An exposed phenylalanine on a strand of Copper resistance protein C, from Gammaproteobacteria, marks the site considered here, with leucines beside it and charged loops nearby. The binder is an antibody Fv. Every structure and binding effect described is a computational prediction, not a measurement.

Target sequence: MHIKSLVFLVVLSLALGSRAYAHAVITHTTLQKTPPAAHQPAQVSLFFNSDIETSLSTIELVSKGDLKQPVQFRLGQKRGEILVELPPLPPGEYALQYKVFAADGHLTEDIIRFSIKE

Starting design: VH: EVQLVQSGAEVKKPGASVKVSCKASGYSITSGAVHWVRQAPGQGLEWIGGIIPKEGTTKYRQKFQGRVTMTADTSTSTVYMELSSLRSEDTAVYYCARRGSSRGGGSTIRAFAVWGQGTLVTVSS VL: DVQVTQSPSSLSASVGDRVTITCRSSQSFPKTYSNYAFSWYLHKPGKAPQLLIYEASNRASGVPDRFSGSGSGTDFTLTISSLQPEDFATYYCMQTENPLMTFGQGTKVEIK

Predicted structure:
């Protein structure tokens, strides 16, 4: 069992070392636990593992038909938190498409899909 | 020693363009955004825009959209700001600036802690 | 656009005076984990601006204790507790909340 423990420790060290790349990675969002209600404005939190350079970052709402619109966002009250303001939306399938820069200038682009139910 | 060193003063005629350089020393220019701020005579400070040198991504204040272009050469740790269709109102000192680090060094503060020395651009007939 | 109004536009003071400068934002932004996104700068002709206060109340490295910042919501204040000869300059506040970076119009502090 000693060899398996050594391999586990090495794998764990390599995983921890990946944080040294300083990429902004989503750790969680409020979309899962507090999904937006239909036809109501909503505030969604995106939590990142690092500070975000918000002044040059962008977030877009993607709607049916690949229709994109910018949404307002700002730093939240917790480290790595970005508050996104969604307009009132009908039920349907949506995504947040973001281009965010970590404070060190590394770009992260990703999409977070979500649904609004009736 | 972290510094931003800018190119020298320029005199231009109306309608011309000017390109100001900002070279980082003591750190890599790719380590964060570089912003540009100007001050016209008798006026306050005015943010022009910024660039992420690593990706080349830019954002400009709407007043300057269409006349300003910011670029970066990461191999020389240098960013550039070019302003075209110059008017006498563009006479100003132009500064590059970057955000500072928190006291613990783990994050970037939301303020300009490092400034270039400034570049006077004079637009006159 | 967010507007940032700074007052007074100028003032005359003597060495040793207490000086207070205010900024008002046209929008109220929520407090972040690092306080409000307001900063204060000192600017002298022929010199680059110098950061004094960041995130409303934190002194930048090397800034003397006589400089302090405070405020919340839309109203922010820079206080110089005992003005020194090197403090005669123009002072600017700046708001950095996305999407805008906006300076106040400046306050010139002149020797009386």

Binder residues carry VH or VL and are numbered sequentially along each chain; unprefixed residues belong to the target.

The first mutant changes E to G at position 97 of VL, in CDR-L3, and its predicted grip tightens greatly. The glutamate lay against R74, whereas the glycine makes a backbone-to-backbone hydrogen bond with L75. Elsewhere, VH G32 bonds to the D104 backbone, and salt bridges join VH R99 to D51 and VL E55 to R79. Removing the glutamate seems to let the whole Fv settle better. This becomes the running best.

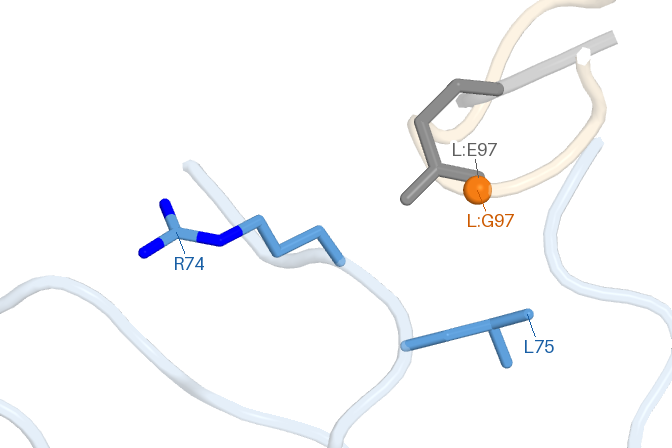
E to G at VL position 97, with the old side chain gray, the new residue orange and target residues R74 and L75 blue. These views use one predicted model apiece and draw its polar contacts as dashes; only those that persist from model to model count as bonds in the text.

After E to Y at position 55 of VH, in CDR-H2, predicted binding improves. The tyrosine keeps the contacts with F101 and L107, reaches H106 and hydrogen-bonds to the L107 backbone. An aromatic ring probably suits this hydrophobic patch better than a carboxylate. The mutation is carried forward.

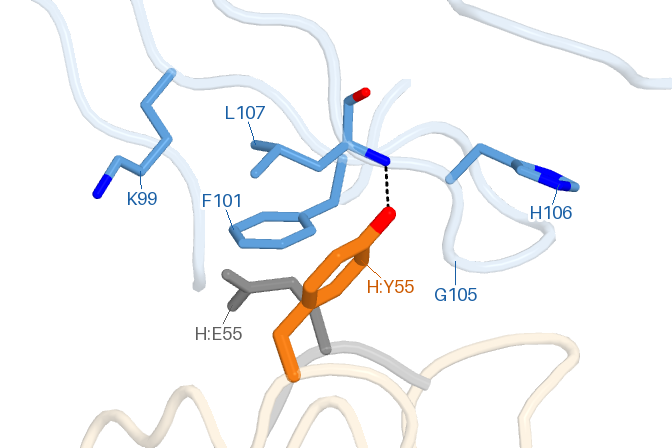
E to Y at VH position 55, with F101, H106 and L107.

Next is T to V at position 96 of VL, in CDR-L3; modelled binding drops. Either residue only grazes T54 and L75, but VH R110 loses its hydrogen bonds to T54 and the I52 backbone. The threonine hydroxyl may help position that arginine, and the threonine stays.

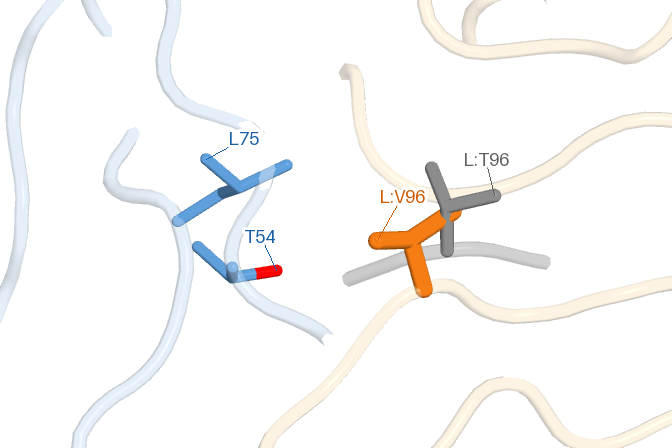
T to V at VL position 96, with T54 and L75.

With K to N at position 59 of VH, G to W at position 97 of VL and M to H at position 101 of VL, the binder is predicted to hold the target more firmly. In CDR-H2, VH N59 hydrogen-bonds to the S55 backbone where the lysine only packed, and still touches L56. In CDR-L3, VL H101 rests on S55, which the methionine hardly reached. VL W97 keeps the L75 backbone bond, so that bond does not require glycine. No mutation can be credited alone, and all three enter the running best.

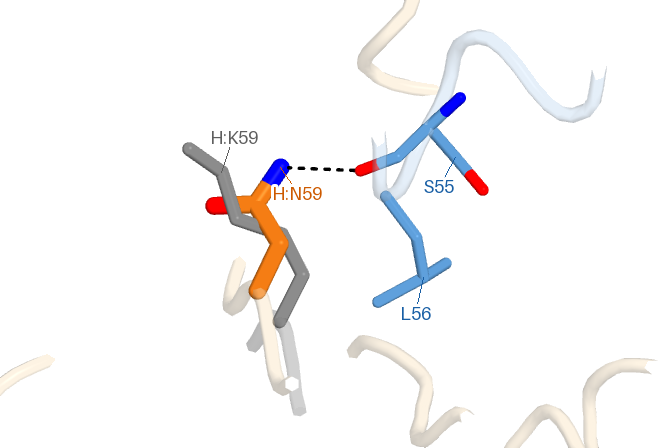
K to N at VH position 59, with S55 and L56.

According to the prediction, the mutant with H to D at position 101 of VL binds worse than the running best. The aspartate replaces packing on S55 with hydrogen bonds, while VH R110 loses its bond to T54. Placing a negative charge near E53 may cost more than the new bonds return.

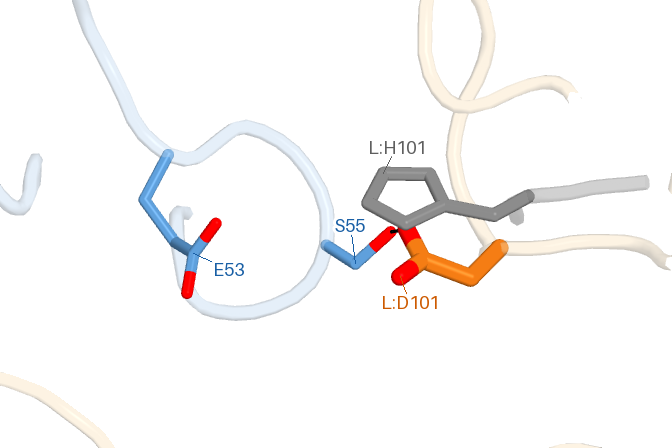
H to D at VL position 101, with E53 and S55.

The binder is altered by G to K at position 50 and Y to F at position 55 of VH, plus H to Y at position 101 of VL. Its predicted grip loosens greatly, and no reliable complex emerges. VH G50, in CDR-H2, sits just off L56, where a long, charged side chain may not fit, but the three effects cannot be separated.

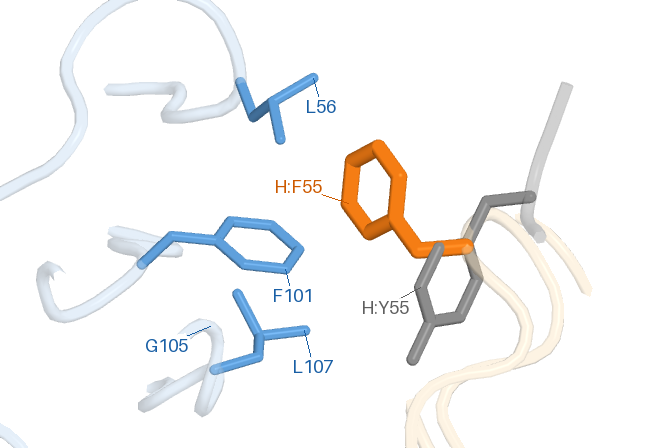
Y to F at VH position 55, with L56, F101 and L107.

After T to V at position 57 of VH, in CDR-H2, computed binding remains comparable. These similarly shaped side chains both lie against F101, suggesting that the hydroxyl matters little. The running best keeps threonine.

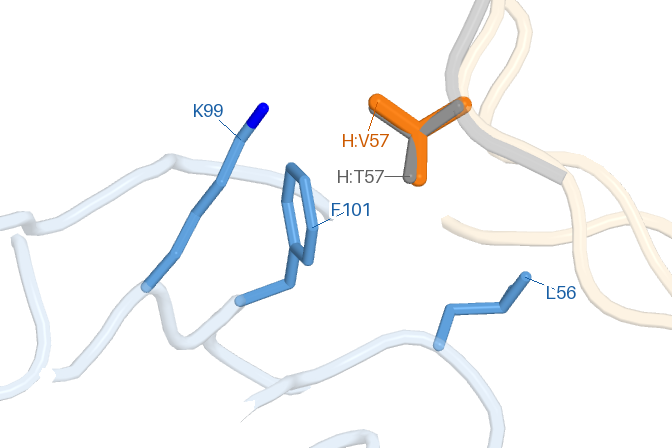
T to V at VH position 57, with L56, K99 and F101.

Next is G to Q at position 32 of VH, in CDR-H1; binding falls in the model. The glycine's backbone bond with D104 disappears, and the glutamine merely brushes A103 and D104. Glycine probably permits a close approach or a backbone shape that glutamine hinders.

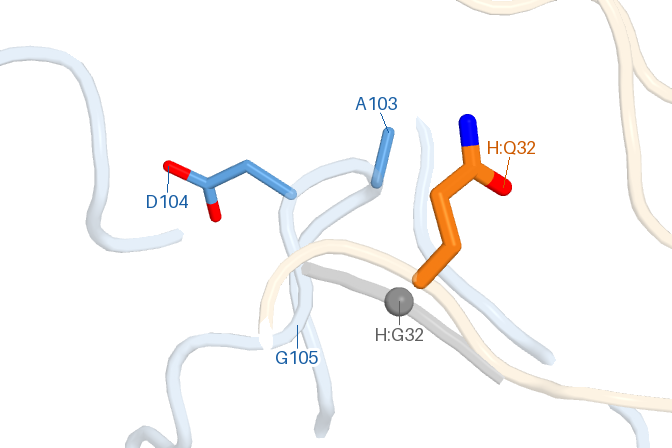
G to Q at VH position 32, with A103 and D104.

With P to S at position 99 of VL, in CDR-L3, the binder is expected to hold the target less firmly. Proline touches both T54 and F73, while serine keeps only T54. The lost nonpolar contact is a plausible cause.

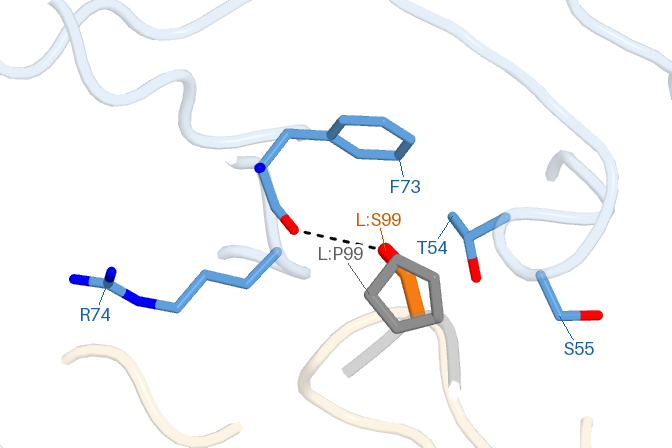
P to S at VL position 99, with T54 and F73.

The prediction has the mutant with A to M at position 37 of VL, in CDR-L1, binding far worse than the running best. Methionine presses on L75, which alanine scarcely reached, but the hydrogen bonds from VH R110 to T54 and from VL T32 to Q77 are lost. The added bulk seems to displace its neighbours.

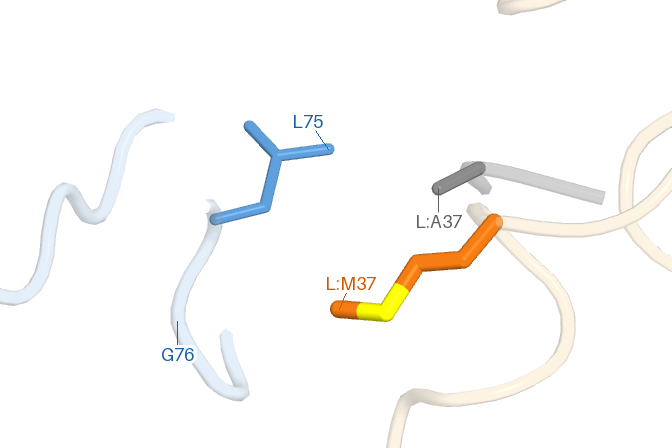
A to M at VL position 37, with L75 and G76.

VL is altered by W to Y at position 97, P to T at position 99 and H to Y at position 101, and the predicted grip stays about as it was. VL Y97 keeps the L75 backbone bond and adds a hydrogen bond to R74. VL T99 retains T54 and F73 and bonds to the S55 backbone, while VL Y101 stays on S55 and bonds to E53. The extra bonds bring no clear gain, perhaps because they only replace bonds to water. The running best stands.

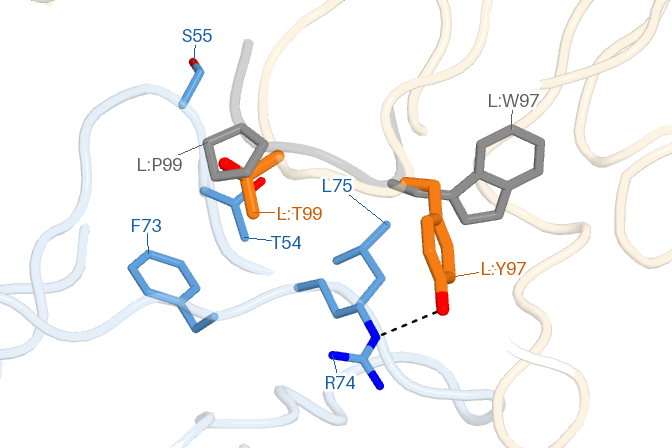
P to T at VL position 99 and W to Y at VL position 97, with S55, F73, R74 and L75, and the old binder laid onto the new pose.

After T to V at position 57 of VH, with S to G at position 34 and P to D at position 99 of VL, predicted binding deteriorates sharply. VH V57 touches L56 as well as F101, and VL G34, in CDR-L1, trades packing on Q77 for a backbone bond. VL D99 bonds to T54 but leaves F73 and sits close to E53. The binder shifts, and VH R110 loses its salt bridge to D51. Repulsion from E53 is a likely contributor, though it is not isolated.

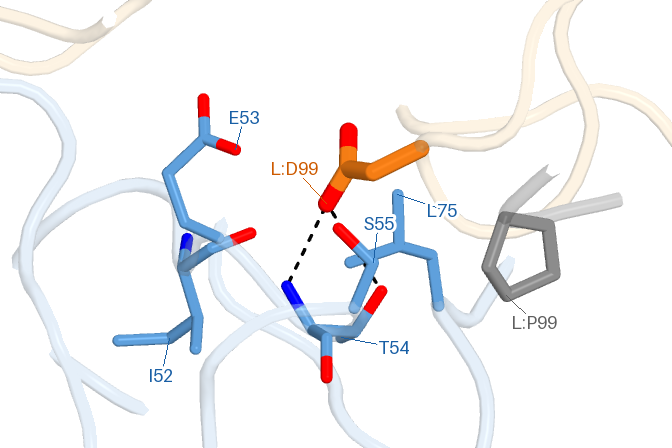
P to D at VL position 99, with E53, T54 and S55, and the old binder laid onto the new pose.

Next is T to I at position 96 of VL; modelled binding drops. Isoleucine makes fuller contact with L75, but VH R110 loses its bonds to I52 and T54 and lies near the like-charged R79. Valine broke the same bonds, which strengthens the case that threonine supports this arginine.

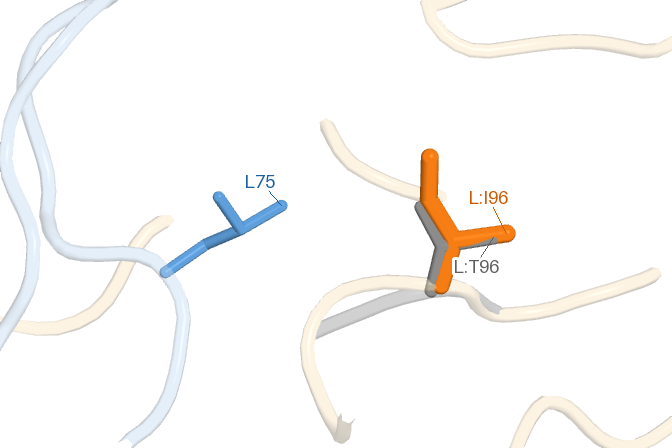
T to I at VL position 96, with L75.

With W to L at position 97 of VL, the binder is predicted to hold the target about as firmly. Leucine adds packing against R74 and L75 and preserves the backbone bond, which appears to matter more than the side chain's own contacts. Tryptophan stays in the running best.

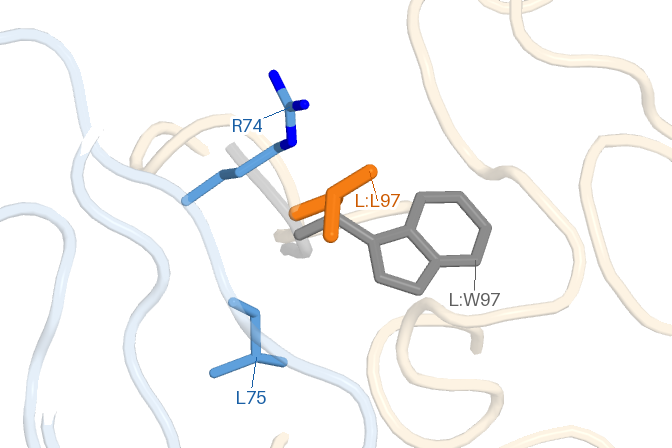
W to L at VL position 97, with R74 and L75.

According to the prediction, the mutant with N to D at position 59 of VH binds far worse than the running best. Aspartate still touches S55 and L56 but loses the hydrogen bond to the S55 backbone, and VH R110 lets go of T54. Asparagine can donate a hydrogen bond where aspartate cannot, and the added charge probably suits this acidic loop poorly.

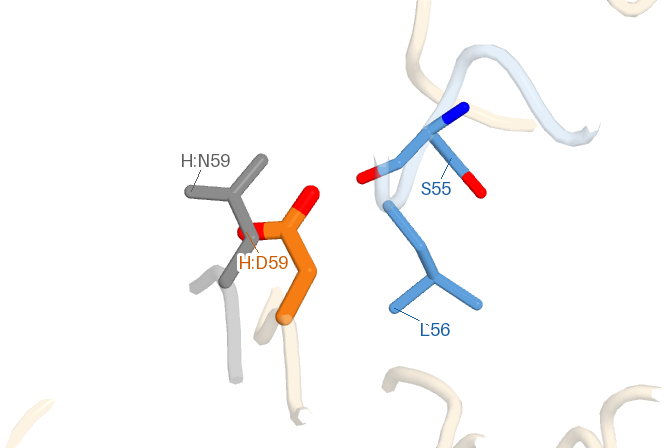
N to D at VH position 59, with S55 and L56.

The binder is altered by N to K at position 59 of VH, with W to L at position 97 and P to G at position 99 of VL. Its computed grip loosens greatly, leaving no dependable pose from which to read contacts. Earlier designs accommodate the lysine, and the leucine alone is neutral, so suspicion falls on the flexible glycine or on the combination.

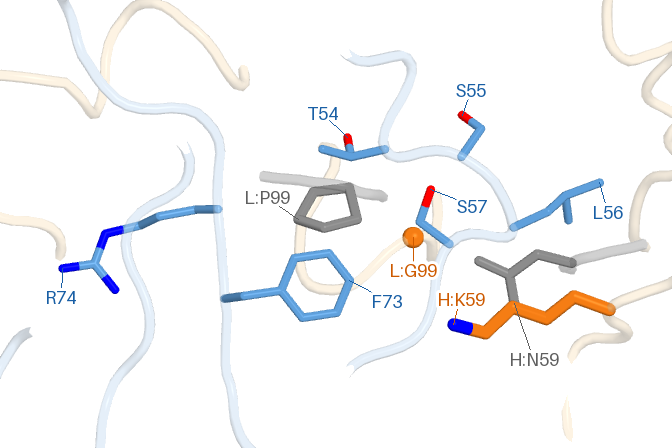
P to G at VL position 99 and N to K at VH position 59, with T54, S55, L56 and F73.

After Y to K at position 55, R to N at position 99 and R to K at position 110, all in VH, predicted binding deteriorates severely. The binder can no longer be placed with confidence. In the running best, the tyrosine covers F101 and L107, both CDR-H3 arginines form salt bridges with D51, and VH R99 also pairs with E53. Disturbing both regions probably explains the result, though each mutation's share is unknown.

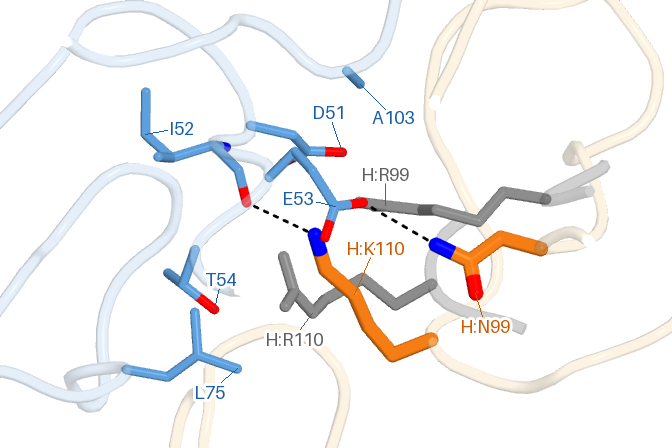
R to K at VH position 110 and R to N at VH position 99, with D51, I52, E53 and T54.

The best design overall is the fourth mutant, which differs from the start by VH Y55, VH N59, VL W97 and VL H101. It is predicted to bind far better than the start, with a confidently modelled interface.

Final design: VH: EVQLVQSGAEVKKPGASVKVSCKASGYSITSGAVHWVRQAPGQGLEWIGGIIPKYGTTNYRQKFQGRVTMTADTSTSTVYMELSSLRSEDTAVYYCARRGSSRGGGSTIRAFAVWGQGTLVTVSS VL: DVQVTQSPSSLSASVGDRVTITCRSSQSFPKTYSNYAFSWYLHKPGKAPQLLIYEASNRASGVPDRFSGSGSGTDFTLTISSLQPEDFATYYCMQTWNPLHTFGQGTKVEIK

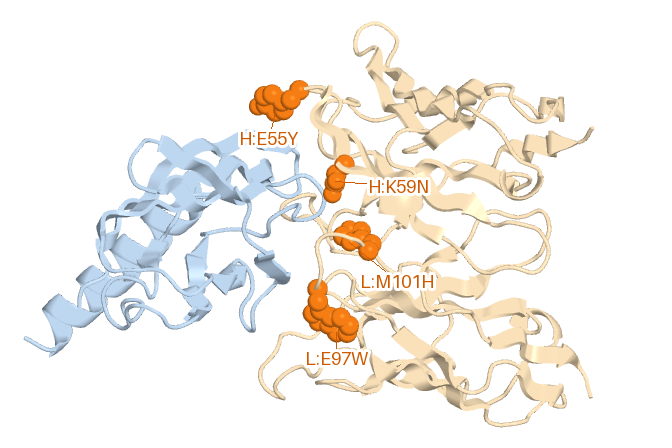
The final complex, with the target pale blue, the binder pale orange and side chains that differ from the start as orange spheres.

Against this target, the predictions favor arginines at VH 99 and VH 110 facing the acidic loop around D51 and E53, and tyrosine at VH 55 over F101 and L107, alongside VH I52 and threonine or valine at VH 57. They also favor backbone pairing, from glycine at VH 32 to D104 and from VL 97 to L75, where glycine, tryptophan, tyrosine and leucine all make the bond and glutamate does not. Around S55 they prefer uncharged partners, such as asparagine at VH 59 and histidine at VL 101. VL 99 does best when it reaches F73, as proline does and, in one combination, threonine.

The changes to avoid are aspartates facing the stretch from E53 to L56, nonpolar replacements for VL T96, and added bulk at VL 37 or, less certainly, VH 50. In these predictions, a new local contact does not pay when it costs VH R110 its hold on the acidic loop.